User: The target is a bacterial MerR-type helix-turn-helix protein, possibly a single domain of it, and the binder is an antibody Fv.

Target: MMADGTLITIREIVKRHNVTSFTVNHYTDIGLLNVVSKKKNVRLYDASEVKERLKRIVELKDQGYPLRLIRMELLKG

Starting binder: VH: QVQLQESGPGLVQPSQSLSITCTVSGFSSKGVADHWVRQSPGKGLEWLGVIYGDDKTAYNAAFISRLSISKDNSKSQVFFKMNSLQTNDTAIYFCVRRNGFDELEDYWGQGTLVTVSA VL: DVLMTQTPLSLPVSLGDQASISCRSSQTLVDSYGFTYLEWYLQKPGQSPKLLIYKVSNRASGVPDRFSGSGSGTDFTLKISRVEAADLGVYYCFQTLQYPYTFGGGTKLEIK

Where is the site?

Reply: It covers target residues between His26 and Leu32 and from Lys61 to Arg71, mostly helical, with loops at Gly31–Leu32 and Gly64–Pro66. Numbering is sequential along each chain, including the antibody's. All structures and binding effects here come from prediction, not laboratory measurement. Each mutant is compared with the reference, the best design so far.

User: Would light-chain Tyr33Phe outcompete the starting design?

Reply: Plausibly not; they are predicted to be evenly matched. The CDR-L1 ring still lies against target Ile30, Gly31 and Arg71, though it leaves Leu75, and heavy-chain Asp102 loses its hydrogen bond to target His26. The hydroxyl seems dispensable.

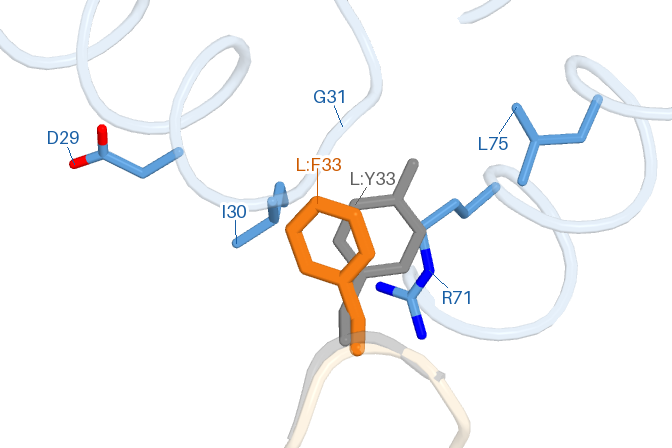
Light-chain Tyr33Phe, old side chain gray and new orange, with target Ile30, Gly31 and Arg71 in blue. Dashes in these pictures mark polar contacts in a single prediction; the discussion ignores those that don't recur across predictions.

User: Is binding impaired by heavy-chain Val32Tyr?

Reply: No, predicted binding is enhanced, and this becomes the reference. Either CDR-H1 side chain only grazes target Gln63 and Gly64, but neighboring heavy-chain Ala33 now meets Gly64, so the benefit may be indirect.

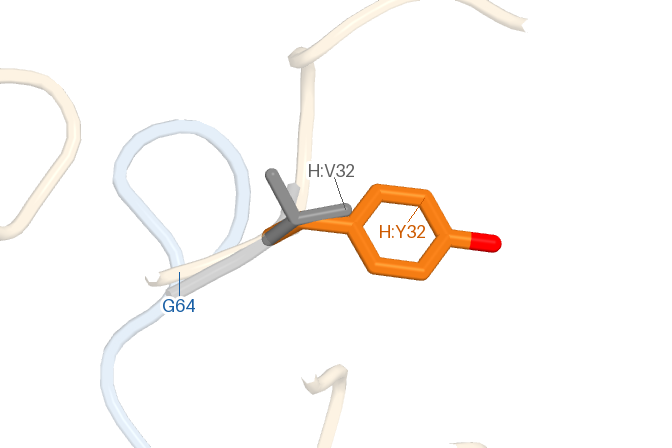
Heavy-chain Val32Tyr with target Gly64.

User: True or false: heavy-chain Tyr52Arg would outperform the reference.

Reply: False, it is predicted to underperform badly. The CDR-H2 ring rests on target Gly64 and Tyr65. Arginine keeps Tyr65 and hydrogen-bonds to Gly64's backbone, but heavy-chain Phe101 loses target Tyr27 and Leu32, despite new contacts elsewhere. A flexible, charged chain probably replaces the flat ring poorly.

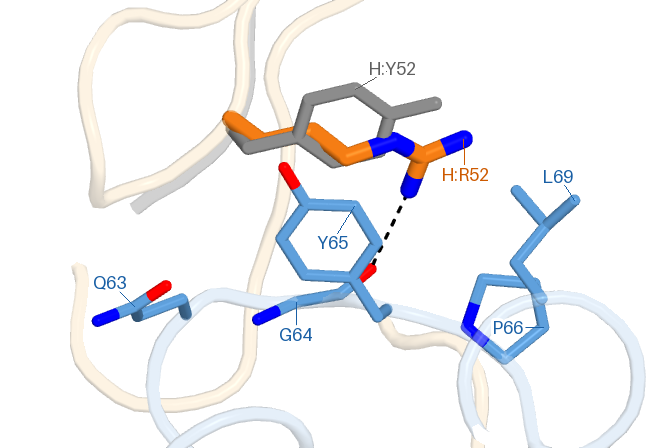
Heavy-chain Tyr52Arg with target Gly64 and Tyr65.

User: What consequence do heavy-chain Leu104Val and light-chain Phe35Ile have together?

Reply: Predicted binding becomes stronger, and both enter the reference. Heavy-chain position 104 has no stable target contact either way. Light-chain Ile35 keeps target Ile30 but releases Arg71, while light-chain Leu97 and Tyr99 gain packing against target Arg68 and Leu69. Smaller side chains may let CDR-L3 settle closer, though neither mutation can be credited alone.

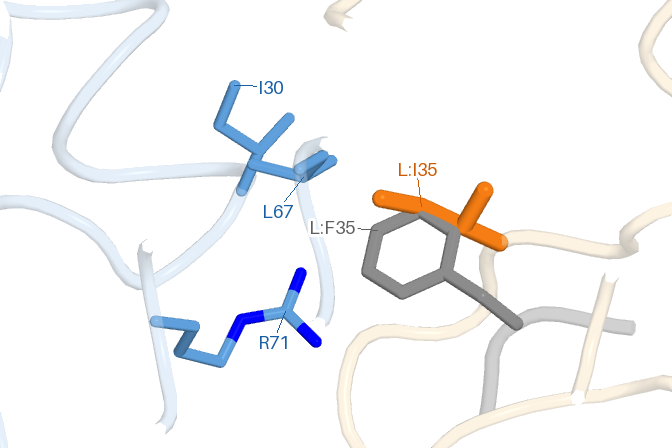
Light-chain Phe35Ile with target Ile30 and Arg71.

User: Is binding lost with heavy-chain Asp54Gly and Gly100Arg?

Reply: Yes, predicted binding declines. Asp54 hydrogen-bonds to target Gln63 and Tyr65, whereas glycine merely brushes Gln63. Arg100 gains target Pro66, apparently too little compensation, though either mutation could be responsible.

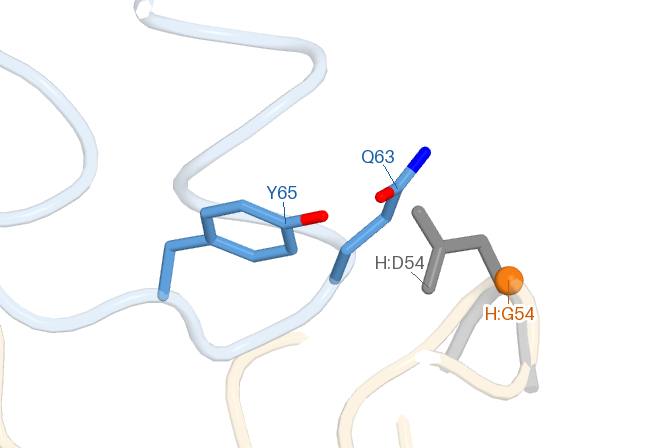
Heavy-chain Asp54Gly with target Gln63 and Tyr65.

User: Would heavy-chain Gly31Trp outcompete the reference?

Reply: Plausibly not; the prediction puts them about level. Tryptophan preserves the backbone hydrogen bond to target Asp62 and adds packing and another hydrogen bond there. Heavy-chain Lys30 loses its salt bridge to Asp62, perhaps cancelling the gain.

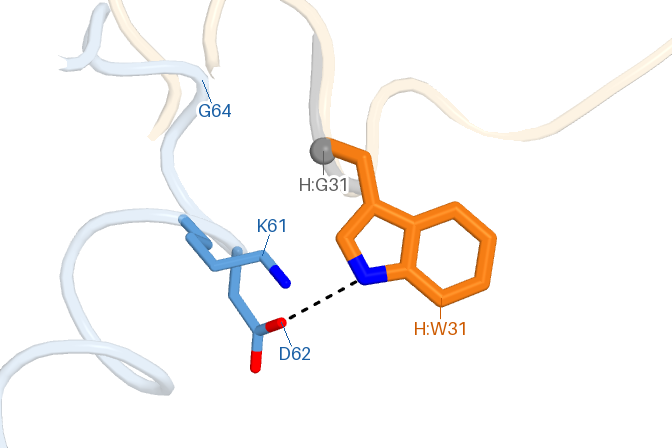
Heavy-chain Gly31Trp with target Asp62.

User: Is binding impaired by heavy-chain Phe101Glu and Asp102Pro?

Reply: Yes, severely, in the prediction. Phe101 in CDR-H3 nestles among target Tyr27, Leu32, Lys61, Leu67 and Ile70; glutamate reaches only Pro66 and Leu67. Proline drops the bond to target His26. Putting a charge in place of that ring in a largely hydrophobic pocket is the likely cost, although proline may also distort the loop.

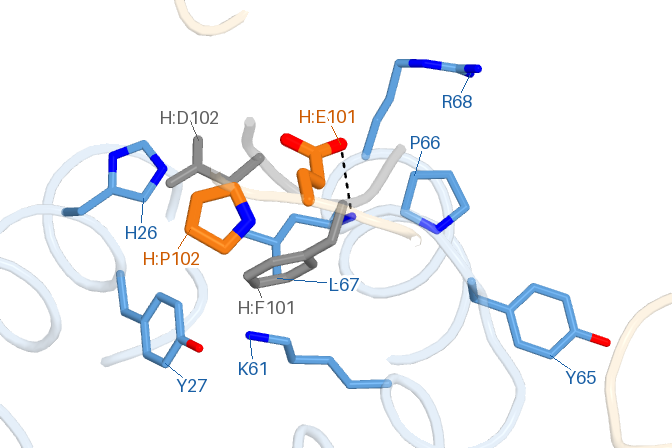
Heavy-chain Phe101Glu and Asp102Pro with target His26, Tyr27 and Leu67.

User: True or false: heavy-chain Tyr52Phe with light-chain Tyr99Phe would outperform the reference.

Reply: False, a tie is expected. Phe52 keeps target Gly64 and Tyr65 and adds Pro66 and Leu69, while Phe99 stays against Leu69. Neither hydroxyl appears necessary.

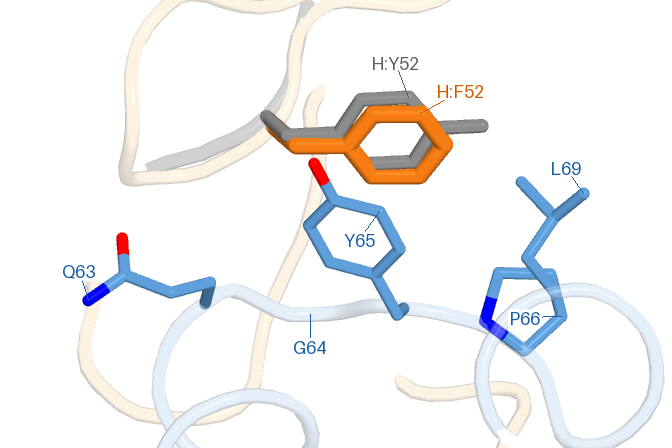
Heavy-chain Tyr52Phe with target Gly64, Tyr65, Pro66 and Leu69.

User: What consequence do heavy-chain Tyr32Ala and light-chain Tyr37Ala have?

Reply: Predicted binding becomes much weaker. Both tyrosines only skim the target, Tyr32 at Asp62 to Gly64 and Tyr37 at Leu67, Arg68 and Arg71. Ala32 still skims it, while Ala37 has no lasting contact. Such light contacts hardly explain the drop; either ring may support the binder's loops.

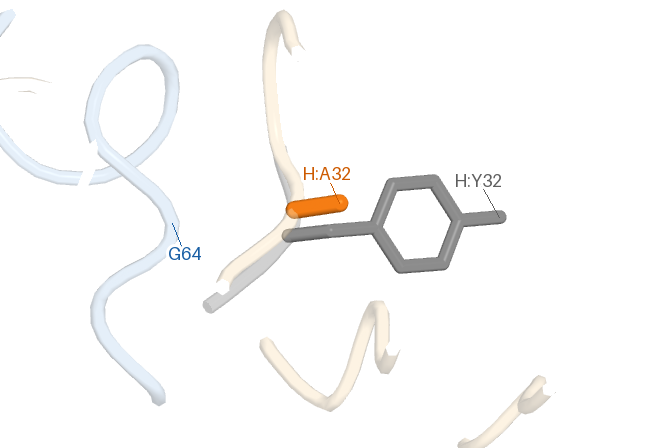
Heavy-chain Tyr32Ala with target Gly64.

User: Is binding lost with light-chain Ile35Val and Tyr37Gln?

Reply: No, it is predicted to be preserved. Val35 loses target Ile30, Gln37 just grazes Arg68, and light-chain Asp31 trades its salt bridge to target Arg71 for packing against Arg68. In this combination, position 37 evidently needs no ring.

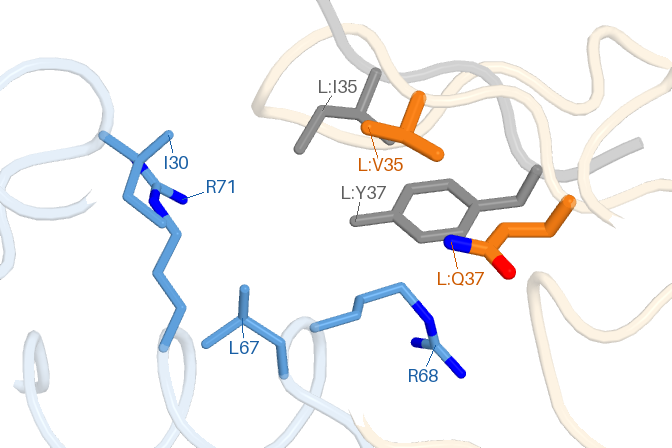
Light-chain Ile35Val and Tyr37Gln with target Ile30, Arg68 and Arg71.

User: Would light-chain Leu97Ile outcompete the reference?

Reply: Plausibly not; they look evenly matched in the model. Packing against target Arg68 gives way to a backbone hydrogen bond with it, apparently a fair exchange.

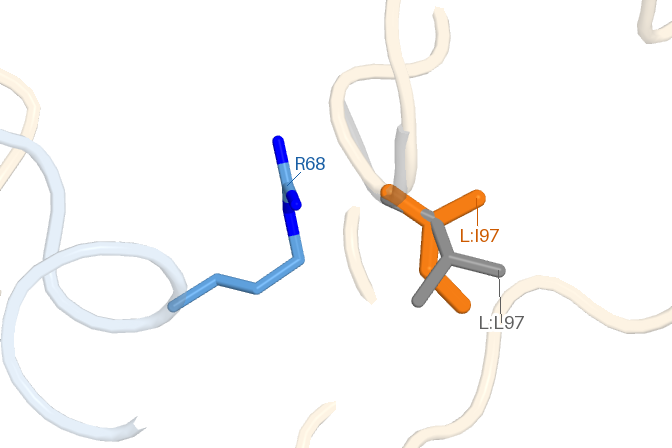
Light-chain Leu97Ile with target Arg68.

User: Is binding impaired by heavy-chain Gly31Ile?

Reply: Yes, the predicted loss is large. Isoleucine touches target Asp62 but loses glycine's backbone hydrogen bond, and heavy-chain Lys30 lets go of Asp62 too. Since tryptophan fits, size alone is an unlikely cause; branching close to the backbone may disrupt that bond.

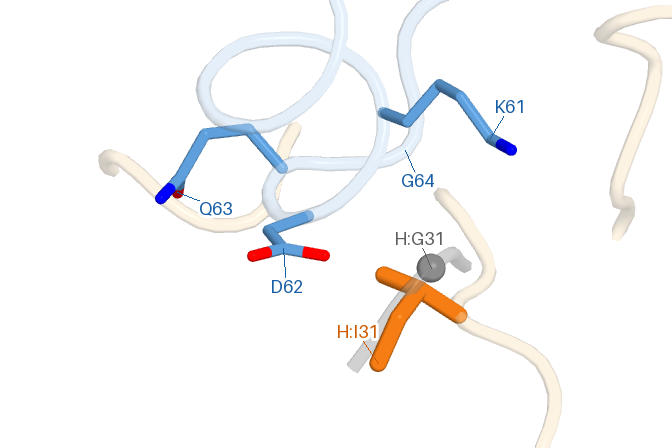
Heavy-chain Gly31Ile with target Asp62.

User: True or false: heavy-chain Gly53Glu with light-chain Tyr33Arg would outperform the reference.

Reply: False, it is expected to fall far behind. Glu53 retains the backbone bond to target Gln63 and adds packing. Arg33 abandons target Ile30 and Gly31 and puts a positive charge beside Arg71. Repulsion is plausible, but the glutamate may contribute.

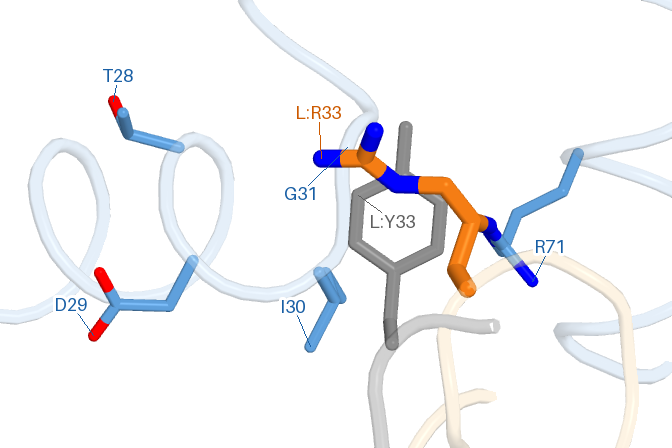
Light-chain Tyr33Arg with target Ile30, Gly31 and Arg71.

User: What consequence do heavy-chain Asp54Ser and light-chain Asp31Gln have?

Reply: Binding is predicted to weaken. Ser54 keeps a hydrogen bond to target Tyr65 but loses Gln63, and Gln31 forfeits the salt bridge to target Arg71. That bridge also disappears in an earlier tie, which hints at position 54 without isolating it.

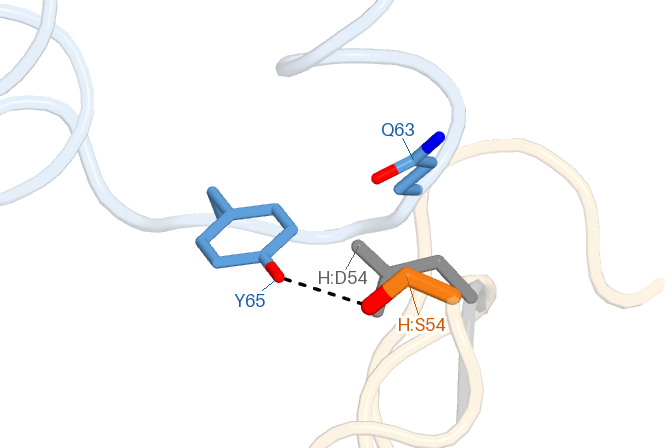
Heavy-chain Asp54Ser with target Gln63 and Tyr65.

User: Is binding lost with heavy-chain Lys30Arg?

Reply: No, predicted binding holds. Arginine maintains the packing and salt bridge with target Asp62, so either positive side chain seems to serve.

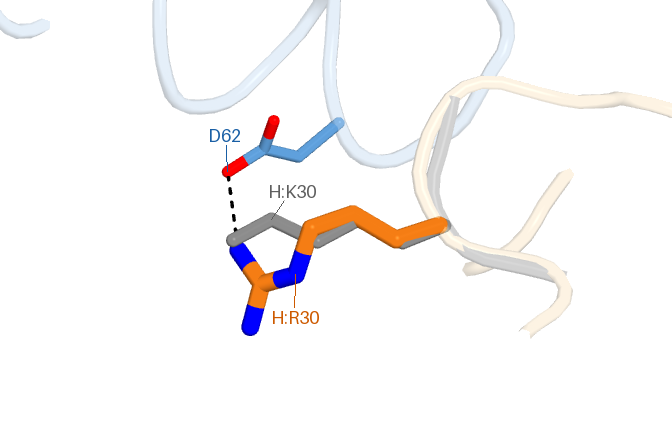
Heavy-chain Lys30Arg with target Asp62.

User: Would heavy-chain Gly31Ile with Asp54Ile outcompete the reference?

Reply: No, it is predicted to lose by a wide margin. Ile31 touches target Asp62 and Gln63 without the backbone bond, and Ile54 gives up the hydrogen bonds to target Gln63 and Tyr65. Gly31Ile is already very costly alone, so the second mutation's share is unclear.

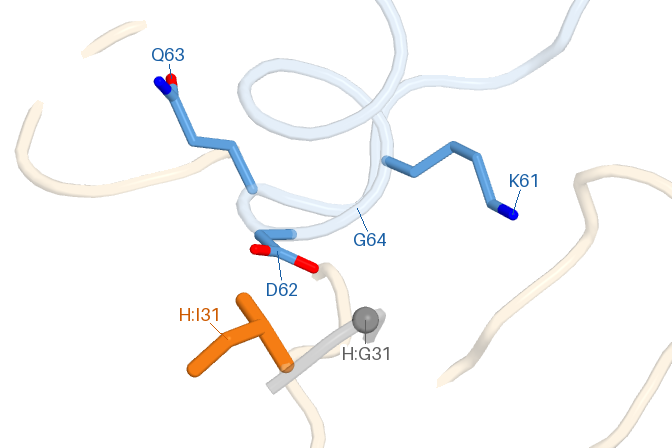
Heavy-chain Gly31Ile with target Asp62 and Gln63.

User: Is binding impaired by light-chain Leu97Tyr?

Reply: No, it is preserved in the prediction. Tyrosine still lies against target Arg68 and adds a backbone hydrogen bond, without evident benefit. This position seems permissive.

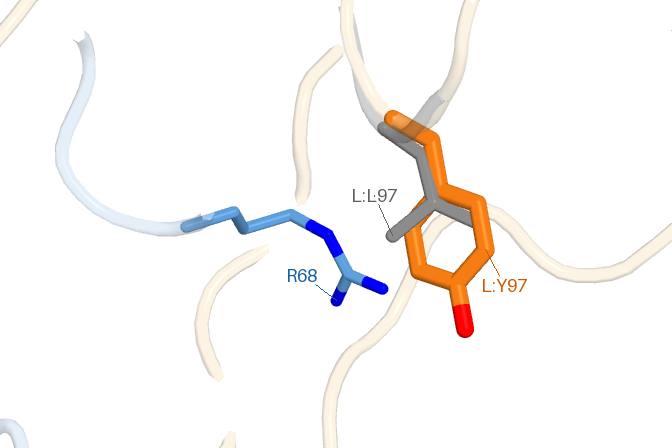
Light-chain Leu97Tyr with target Arg68.

User: Which design is best overall?

Reply: The one carrying heavy-chain Val32Tyr and Leu104Val with light-chain Phe35Ile. It is predicted to bind better than the start, with moderate confidence in the modelled interface.

Final binder: VH: QVQLQESGPGLVQPSQSLSITCTVSGFSSKGYADHWVRQSPGKGLEWLGVIYGDDKTAYNAAFISRLSISKDNSKSQVFFKMNSLQTNDTAIYFCVRRNGFDEVEDYWGQGTLVTVSA VL: DVLMTQTPLSLPVSLGDQASISCRSSQTLVDSYGITYLEWYLQKPGQSPKLLIYKVSNRASGVPDRFSGSGSGTDFTLKISRVEAADLGVYYCFQTLQYPYTFGGGTKLEIK

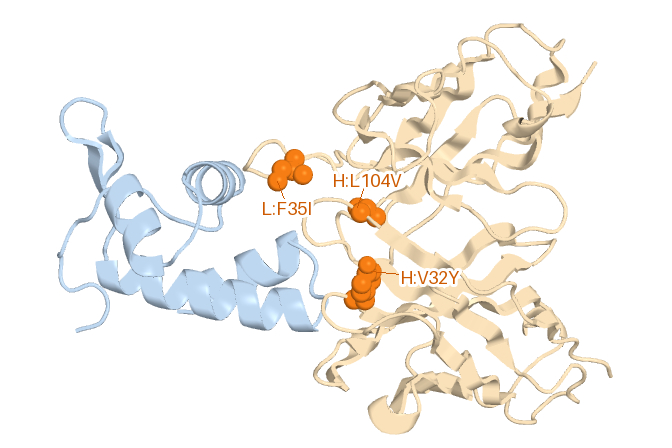
The final complex, target pale blue and binder pale orange, with side chains that differ from the start as orange spheres.

User: What does this target want from a binder?

Reply: The predictions favor an aromatic ring at heavy-chain 101 for the pocket around target Tyr27, Leu32 and Leu67, and tyrosine or phenylalanine at heavy-chain 52, over target Gly64 and Tyr65, and at light-chain 33, over target Ile30 and Arg71. Target Asp62 suits lysine or arginine at heavy-chain 30 and a backbone hydrogen bond from heavy-chain 31, which glycine and tryptophan allow. Heavy-chain Asp54 is worth keeping for target Gln63 and Tyr65, though its evidence comes only from paired mutations.

They also favor heavy-chain Tyr32, and heavy-chain Val104 together with light-chain Ile35, perhaps for how these position the loops. They disfavor isoleucine at heavy-chain 31, arginine at heavy-chain 52, and shrinking heavy-chain Tyr32 and light-chain Tyr37 to alanine together. Charges replacing the rings at heavy-chain 101 or light-chain 33 also look best avoided, although each appears only alongside another mutation.